# Designing a minibinder against fluorescence recovery protein

The surface this binder covers on fluorescence recovery protein (RFP), from Pseudomonadota, is mostly helical and largely hydrophobic, with polar and charged side chains along its margins. The binder is a 94-residue helical minibinder.

Target sequence: MHDLKWSAAEKKLAHHVFEAALTTELAEIMADFKARAAAITQPQEIWPLQEYLARKQREIDRKYDYRYSQLLFVFGQLIREERVQEAQLAGLSEEKLGYIRRSASL

Starting binder: MSKKDKKKLKKRLKKAAKEVIKLAKELGEVGGDPEEVKQFIDLAESILKNGIKRIENDEFPPTVYLEIAFLEVVASLLRTQIRELKKEKRREDD

Modelled complex:
């Protein structure tokens, strides 16, 4: 698996799909953050909000791994979470799509 | 992220952090708890340092927008607290 070669076109497609999913997820976190922030009235109430953001940042850092050895697993997870559709990855080789499907199988 | 976009993001982050630090010092001037003042200053400085690092190292720079939004919430709460302390001080002087 780590020996799979990525063409320039495949790298471009993978990075595009990856970054679009990341951008959308960050927008969702921002909306959730704003809803939580709207309930705060005292400065000392910010500490649970900071913990929420720190947790989300760690989750993002852990889920969105740019290493090519990990991208097939990342896309599998993003498909399971319905953040990515397999059709968006159609430019990847059938071998890579096969690995992604197996990773995405529930 | 482009070099131009990174420069703009760093500028926004620095502005937001500086505003929190300024307001924390004002809180102290109007009778705020010195421990809380220190906590807000340390928080803003930590967020700034870590955010600059993320931007320069391309470590998911868009997450820095969340830190900026958080700093803006802190600033808003500090302004309200400063205003309330000034109100209480005026009542005591009457």
């Amino acid at each position: 698996m780590h020996d799979l070669k990525w063409s320039a076109a495949e790298k471009k497609l993978a990075h595009h799909v990856f970054e679009a999913a990341l951008t959308t997820e960050l927008a969702e976190i921002m909306a959730d953050f704003k809803a939580r922030a709207a309930a705060i009235t005292q400065p000392q109430e910010i500490w649970p909000l900071q913990e929420y953001l720190a947790r989300k940042q760690r989750e993002i850092d852990r889920k969105y791994d740019y290493r090519y050895s990990q991208l097939l697993f990342v896309f599998g997870q993003l498909i399971r979470e319905e953040r990515v559709q397999e059709a968006q990855l159609a430019g990847l080789s059938e071998e890579k799509l096969g690995y992604i499907r197996r990773s995405a199988s529930l | 992220m482009s070099k131009k976009d990174k420069k703009k993001l760093k500028k926004r982050l620095k502005k937001a952090a500086k505003e929190v630090i300024k307001l924390a010092k004002e809180l102290g001037e109007v009778g705020g708890d010195p421990e809380e003042v220190k906590q807000f200053i340390d928080l803003a400085e930590s967020i700034l340092k870590n955010g600059i690092k993320r931007i320069e190292n391309d470590e998911f720079p868009p997450t820095v927008y969340l830190e900026i939004a958080f700093l803006e919430v802190v600033a808003s709460l500090l302004r309200t607290q400063i205003r309330e302390l000034k109100k209480e001080k005026r009542r005591e002087d009457d």

Nothing here is measured in a lab: structures and outcomes alike come from computer prediction.

At the start, the binder's third helix lays L66, A69, F70, V73, V74 and L77 along a strip of the target that includes M30, F33, P43, I46 and L53. Its second helix reaches the target's W47, Q50 and D61, and its loop residue F60 rests on the target's L22 and Y64. Every substitution is made in the binder, on the best design so far, called the incumbent, and is judged against that design.

1. What does L66I do in the third helix? The design ranks far lower. Isoleucine touches the same target residues as leucine, I29, M30 and L53, so the contacts do not explain the drop. One possibility is that isoleucine, which branches at the beta carbon next to the backbone, fits this helical site less comfortably.

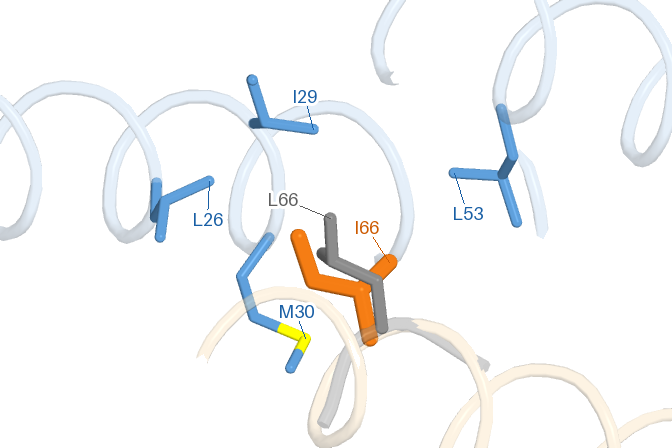
L66I beside target L26, I29, M30 and L53, with the old side chain in gray, the new one in orange and target residues in blue. Here and below, any dashes link polar atoms that lie close in one sampled model; a bond that most other predictions lack is treated as absent in the text.

2. How do A69W and F70Q fare as neighbors in the third helix? Together they are predicted to be very harmful. In the incumbent, A69 sits against target M30 and F33, while F70 lies among target F33, I46, L49, Q50 and L53. The variant cannot be placed reliably on the target. Added bulk at 69 or a polar amide in the hydrophobic site at 70 could be responsible.

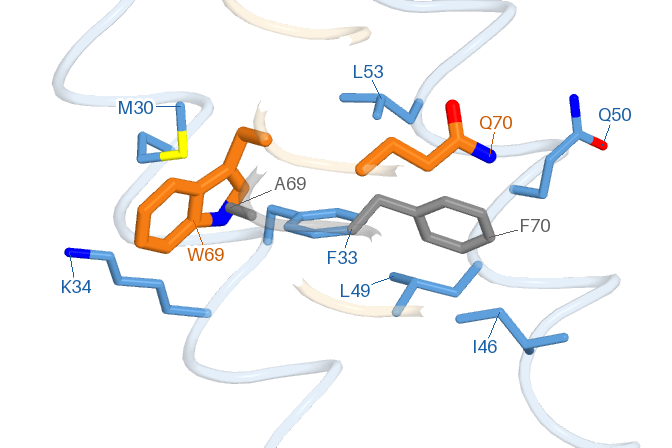
A69W and F70Q with target M30, F33, I46, L49 and L53.

3. What follows from F40Y in the second helix and V73T in the third? The pair is predicted to be harmless, ranking about level with the incumbent, which stays. F40 rests on target P43 and I46, whereas tyrosine only grazes P43. Threonine keeps valine's contact with target A37 but loses F33. Both substitutions add a hydroxyl to a similar shape, and these positions seem to tolerate that, at least together.

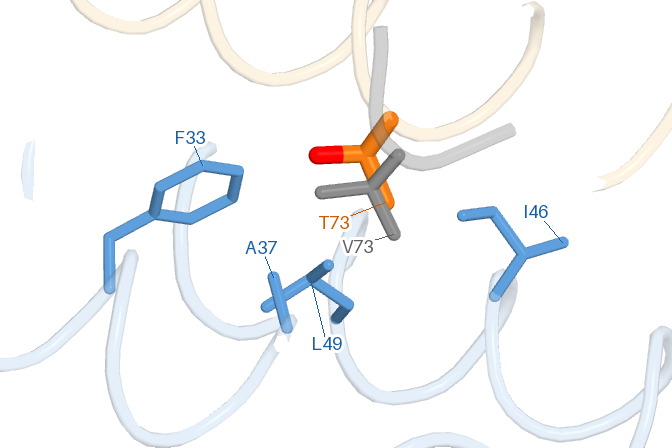
V73T near target F33, A37, I46 and L49.

4. What happens with F70V alone? It ranks far lower. The phenylalanine ring spans the target from F33 to L53, and with valine the model finds no dependable binding arrangement. Valine is also hydrophobic, so the likely problem is a side chain too short, or branched too early, to fill the site.

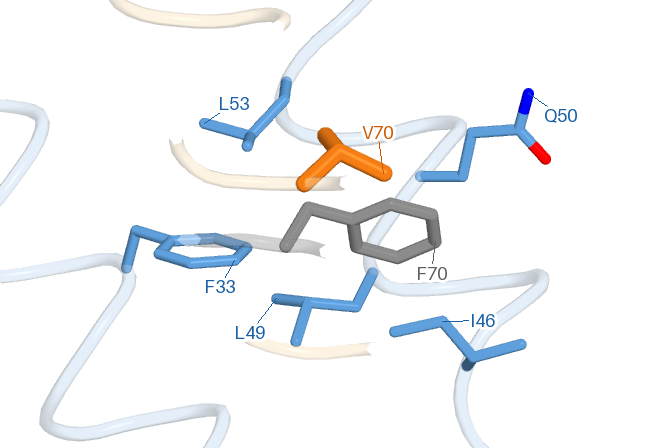
F70V among target F33, I46, L49, Q50 and L53.

5. Where do R54M, in the second helix, and A69I leave the design? They leave it ranked far lower, with its position on the target uncertain. In the incumbent, R54 lies against target Q57 and forms a salt bridge with target D61, which uncharged methionine cannot do. Isoleucine also enlarges position 69 beside target M30 and F33. This trial alone cannot divide the blame.

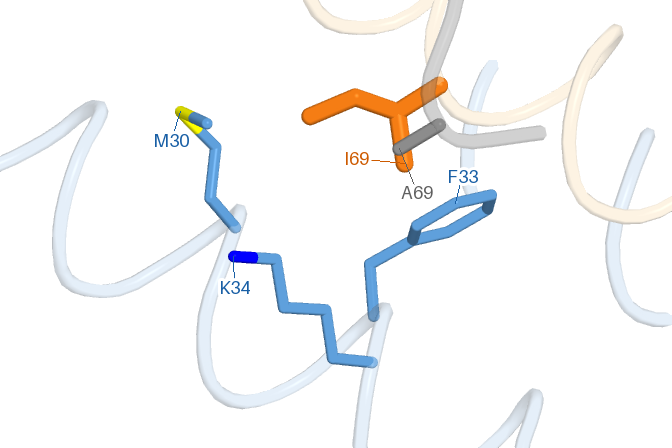
A69I beside target M30, F33 and K34.

6. What does A69I do by itself? It is predicted to be very harmful. Isoleucine keeps alanine's contact with target F33 but loses M30, and nearby packing shifts, with binder F70 leaving target L49. A branched side chain may disturb the seating of the helix where a methyl group fits closely. This substitution would be enough to account for the drop in trial 5.

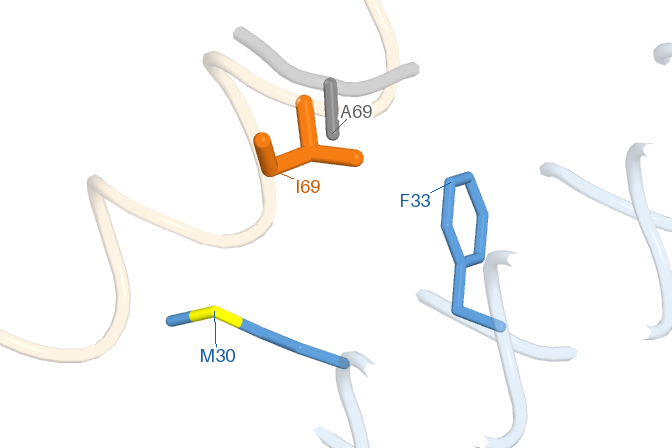
A69I with target M30 and F33.

7. How does the binder respond to R54Q with V73I? It ranks far lower. Glutamine makes no lasting contact with the target, giving up both Q57 and the salt bridge to D61. Isoleucine retains valine's partners, target F33 and A37, although binder A69 slips off F33. The lost charge pair is a plausible cause, but crowding from the extra carbon at 73 may contribute.

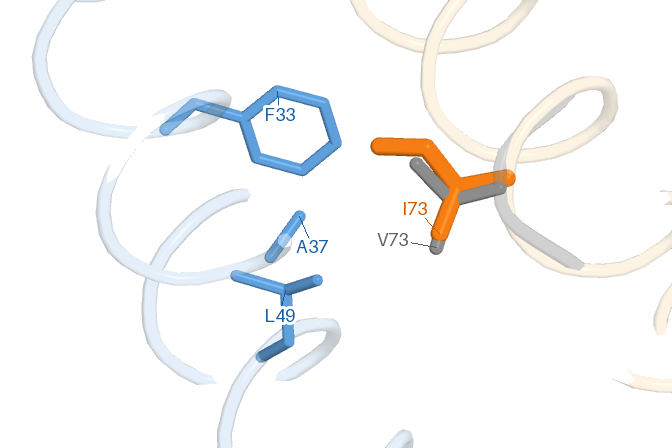
V73I near target F33, A37 and L49.

8. What is the effect of A69R? The design ranks lower, though by less than with isoleucine. Arginine preserves the contacts with target M30 and F33 but brings a positive charge close to target K34. Its flexible chain may be easier to accommodate than an early branch, while its size and the repulsion probably still carry a cost.

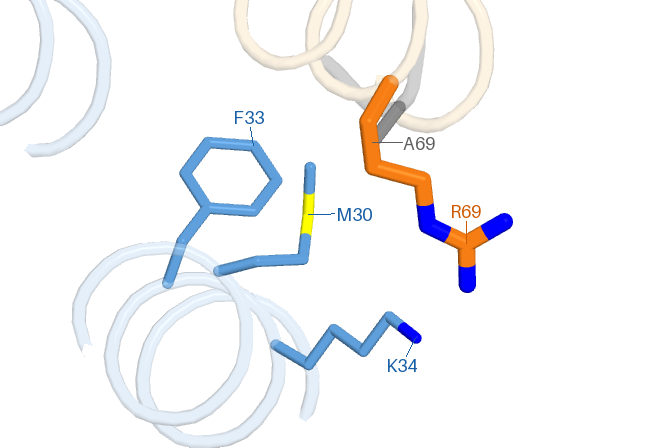
A69R beside target M30, F33 and K34.

9. What comes of pairing R54T with T63M, near the start of the third helix? The combination is predicted to be very harmful. Threonine at 54 has no consistent target contact, so the bridge to target D61 goes. Methionine at 63 touches target L26, Q57 and I60, but lacks the hydrogen bond that T63 makes to Q57. Wider hydrophobic contact apparently fails to make up for the lost polar links, whose separate contributions are unknown.

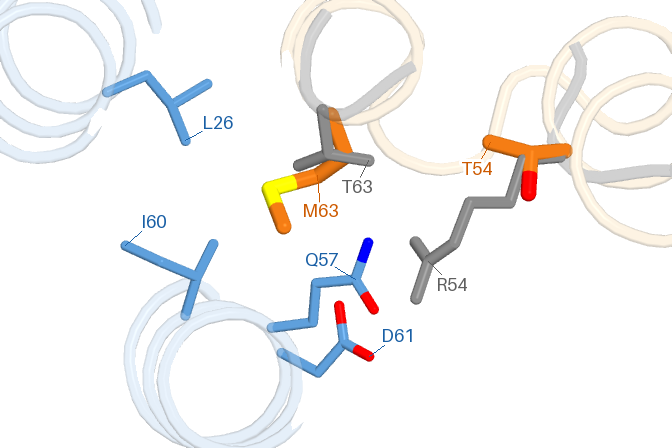
R54T and T63M with target L26, Q57, I60 and D61.

10. How do R54N and A69V perform together? They rank far lower, and the modelled complex is too uncertain for its contacts to be read. Asparagine is too short and uncharged to reproduce arginine's bridge to target D61. Valine puts a beta branch where alanine meets target M30 and F33, as isoleucine does in trial 6. Either could matter.

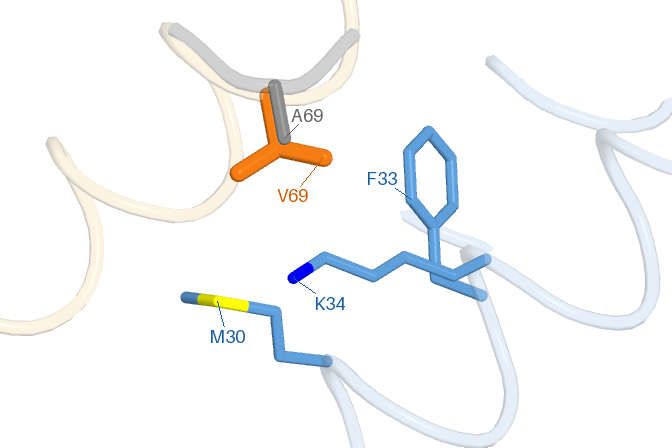
A69V beside target M30, F33 and K34.

11. What happens when F60R, in the loop, accompanies A69W? The design ranks lower. In place of phenylalanine's nonpolar contacts with target L22 and Y64, arginine lies along target I60, D61 and Y64, forming a salt bridge with D61 and a hydrogen bond to the Y64 backbone. Tryptophan keeps target M30 and F33 and also reaches K34. Both residues gain partners, so contacts alone do not account for the result.

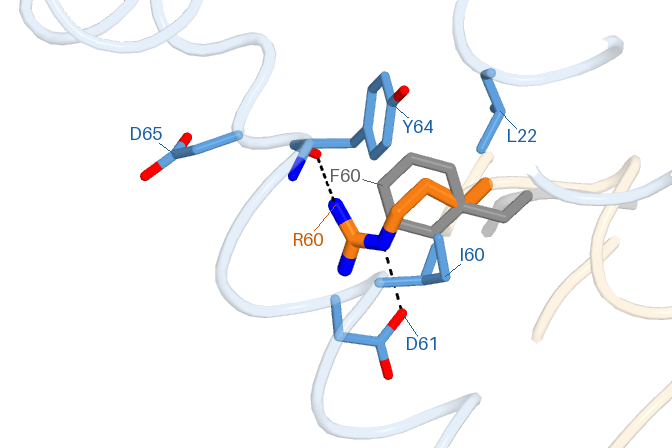
F60R with target L22, I60, D61, Y64 and D65.

12. What does F60R do by itself? It is predicted to be helpful, and this design becomes the incumbent. Arginine keeps phenylalanine's contact with target L22 and lies against target I60 and D61, again making the salt bridge and the hydrogen bond to the Y64 backbone. It probably suits this margin because its carbon chain covers nonpolar surface while its tip meets polar partners. The comparison also identifies A69W as the liability in trial 11.

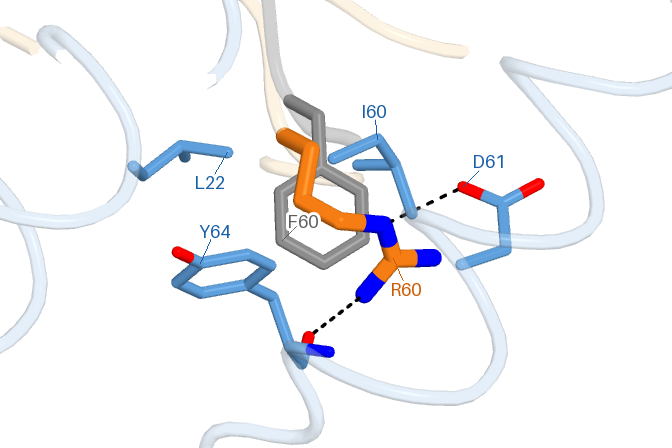
F60R with target L22, I60, D61 and Y64.

13. With R60 now in place, what does L78V in the third helix do? It is predicted to be harmless, with essentially no change in rank, and is not carried forward. Neither leucine nor valine holds a contact with the target, which probably explains the indifference. Neighboring binder L77 loses its touch on target T41 at no evident cost.

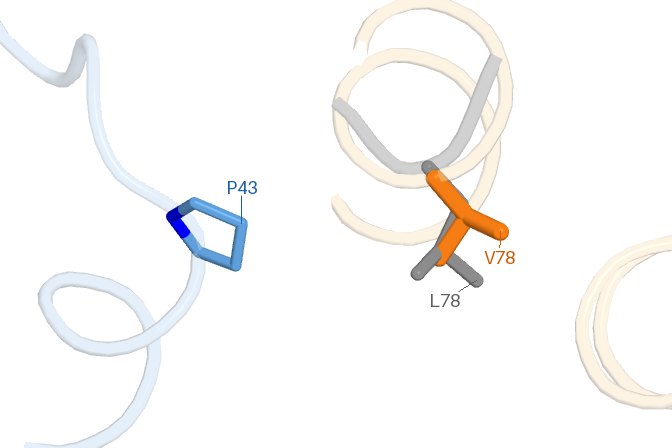
L78V with target P43.

14. How do E36H in the second helix and L77T in the third fare? The pair ranks far lower. E36 only brushes target Q44, and histidine makes no persistent contact. L77 covers target I40, T41 and P43, whereas the shorter threonine touches P43 and I46. Binder R60 also loses target I60. Poorer coverage at 77 is one possible reason, but the charge removed at 36 cannot be excluded.

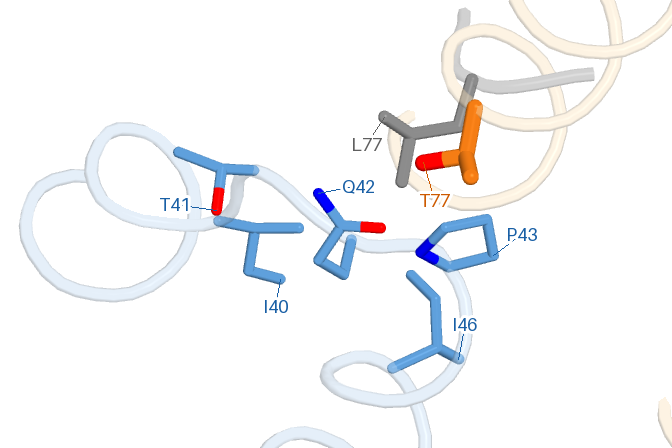
L77T near target I40, T41, Q42, P43 and I46.

15. What results from F70L with L77N, both in the third helix? The design ranks higher and takes over as incumbent, carrying both substitutions along with R60. Leucine at 70 keeps target F33, Q50 and L53 but releases I46 and L49. Asparagine at 77 leaves target I40 and T41, sits against P43 and I46, and hydrogen-bonds to the P43 backbone. Binder V73 now reaches target I46, and binder F40 reaches target W47. Threonine at 77 had the same neighbors without the hydrogen bond, which suggests the bond is useful, but neither substitution is tested alone.

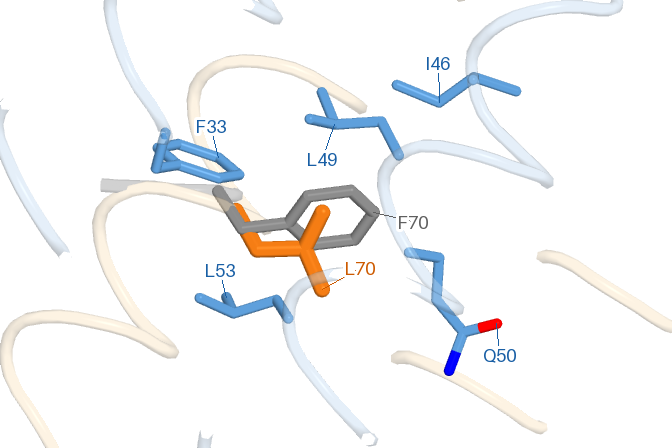
F70L among target F33, I46, L49, Q50 and L53.

16. What do E36L and L70V do to this incumbent? They are predicted to be very harmful. Leucine at 36 trades a glancing contact with target W47 for packing against target P43. Valine at 70 keeps target F33 and L53 but loses Q50, and farther away binder R60 loses target L22 and its bridge to D61. Given trial 4, valine is the likelier culprit, perhaps by changing how the helix sits, though E36L may share the cost.

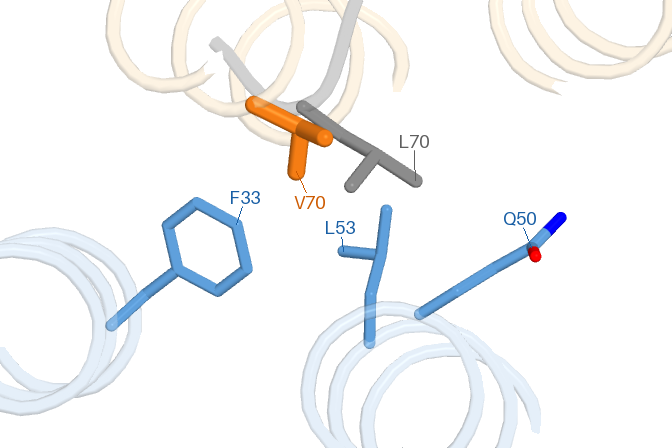
L70V with target F33, Q50 and L53.

17. How does L43Y, in the second helix, combine with T63I? The design ranks lower. Tyrosine rests on target Q50, as leucine does. Isoleucine at 63 keeps target L26 and packs against Q57 and I60, but cannot make threonine's hydrogen bond to Q57. The same exchange accompanies the drop in trial 9, which points to the hydroxyl, although a second substitution clouds both cases.

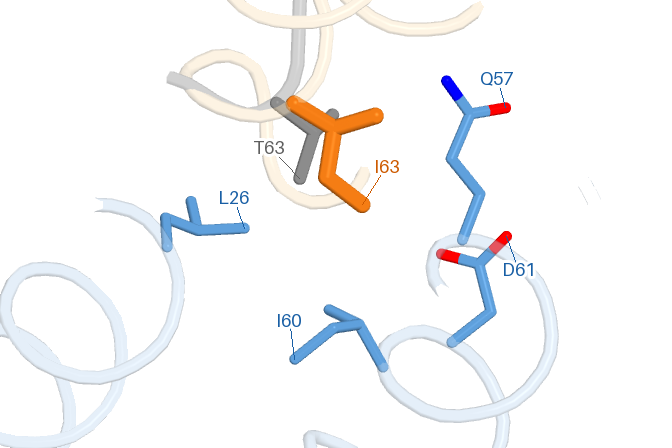
T63I near target L26, Q57, I60 and D61.

The best design overall is the one from trial 15. It carries F60R, F70L and L77N and ranks far higher than the starting binder, with a confidently predicted interface.

Final binder: MSKKDKKKLKKRLKKAAKEVIKLAKELGEVGGDPEEVKQFIDLAESILKNGIKRIENDERPPTVYLEIALLEVVASNLRTQIRELKKEKRREDD

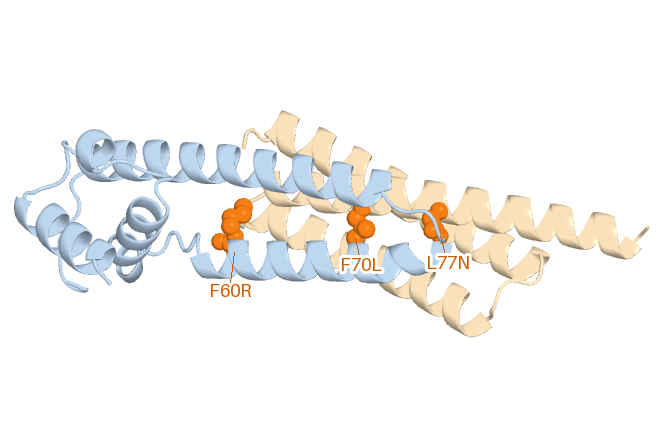
The whole final complex, with the target in pale blue, the binder in pale orange and the side chains changed by F60R, F70L and L77N as orange spheres.

For this target, the predictions favor a closely fitted hydrophobic helix with polar anchors at each end. In the middle, they favor binder L66 against target I29, M30 and L53, a small alanine at 69 against target M30 and F33, and leucine or phenylalanine at 70 between target F33 and L53. Binder V73 and V74 continue the strip over target A37 and I46, while binder Q39, F40 and L43 cover target W47 and Q50.

At one end, the predictions favor arginines at binder positions 54 and 60 paired with target D61, and threonine at 63 hydrogen-bonded to target Q57. At the other, they favor asparagine at 77 bonded to the backbone of target P43. The gain from R60 is shown in isolation, whereas the support for R54, T63 and N77 comes from combined substitutions. Position 78, and the added hydroxyls at 40 and 73, appear to make little difference.

The predictions argue against isoleucine at 66, valine at 70 and every enlargement tried at 69, including a positive charge near target K34. They also discourage giving up the polar links at 54 and 63, even where the replacement touches more of the target.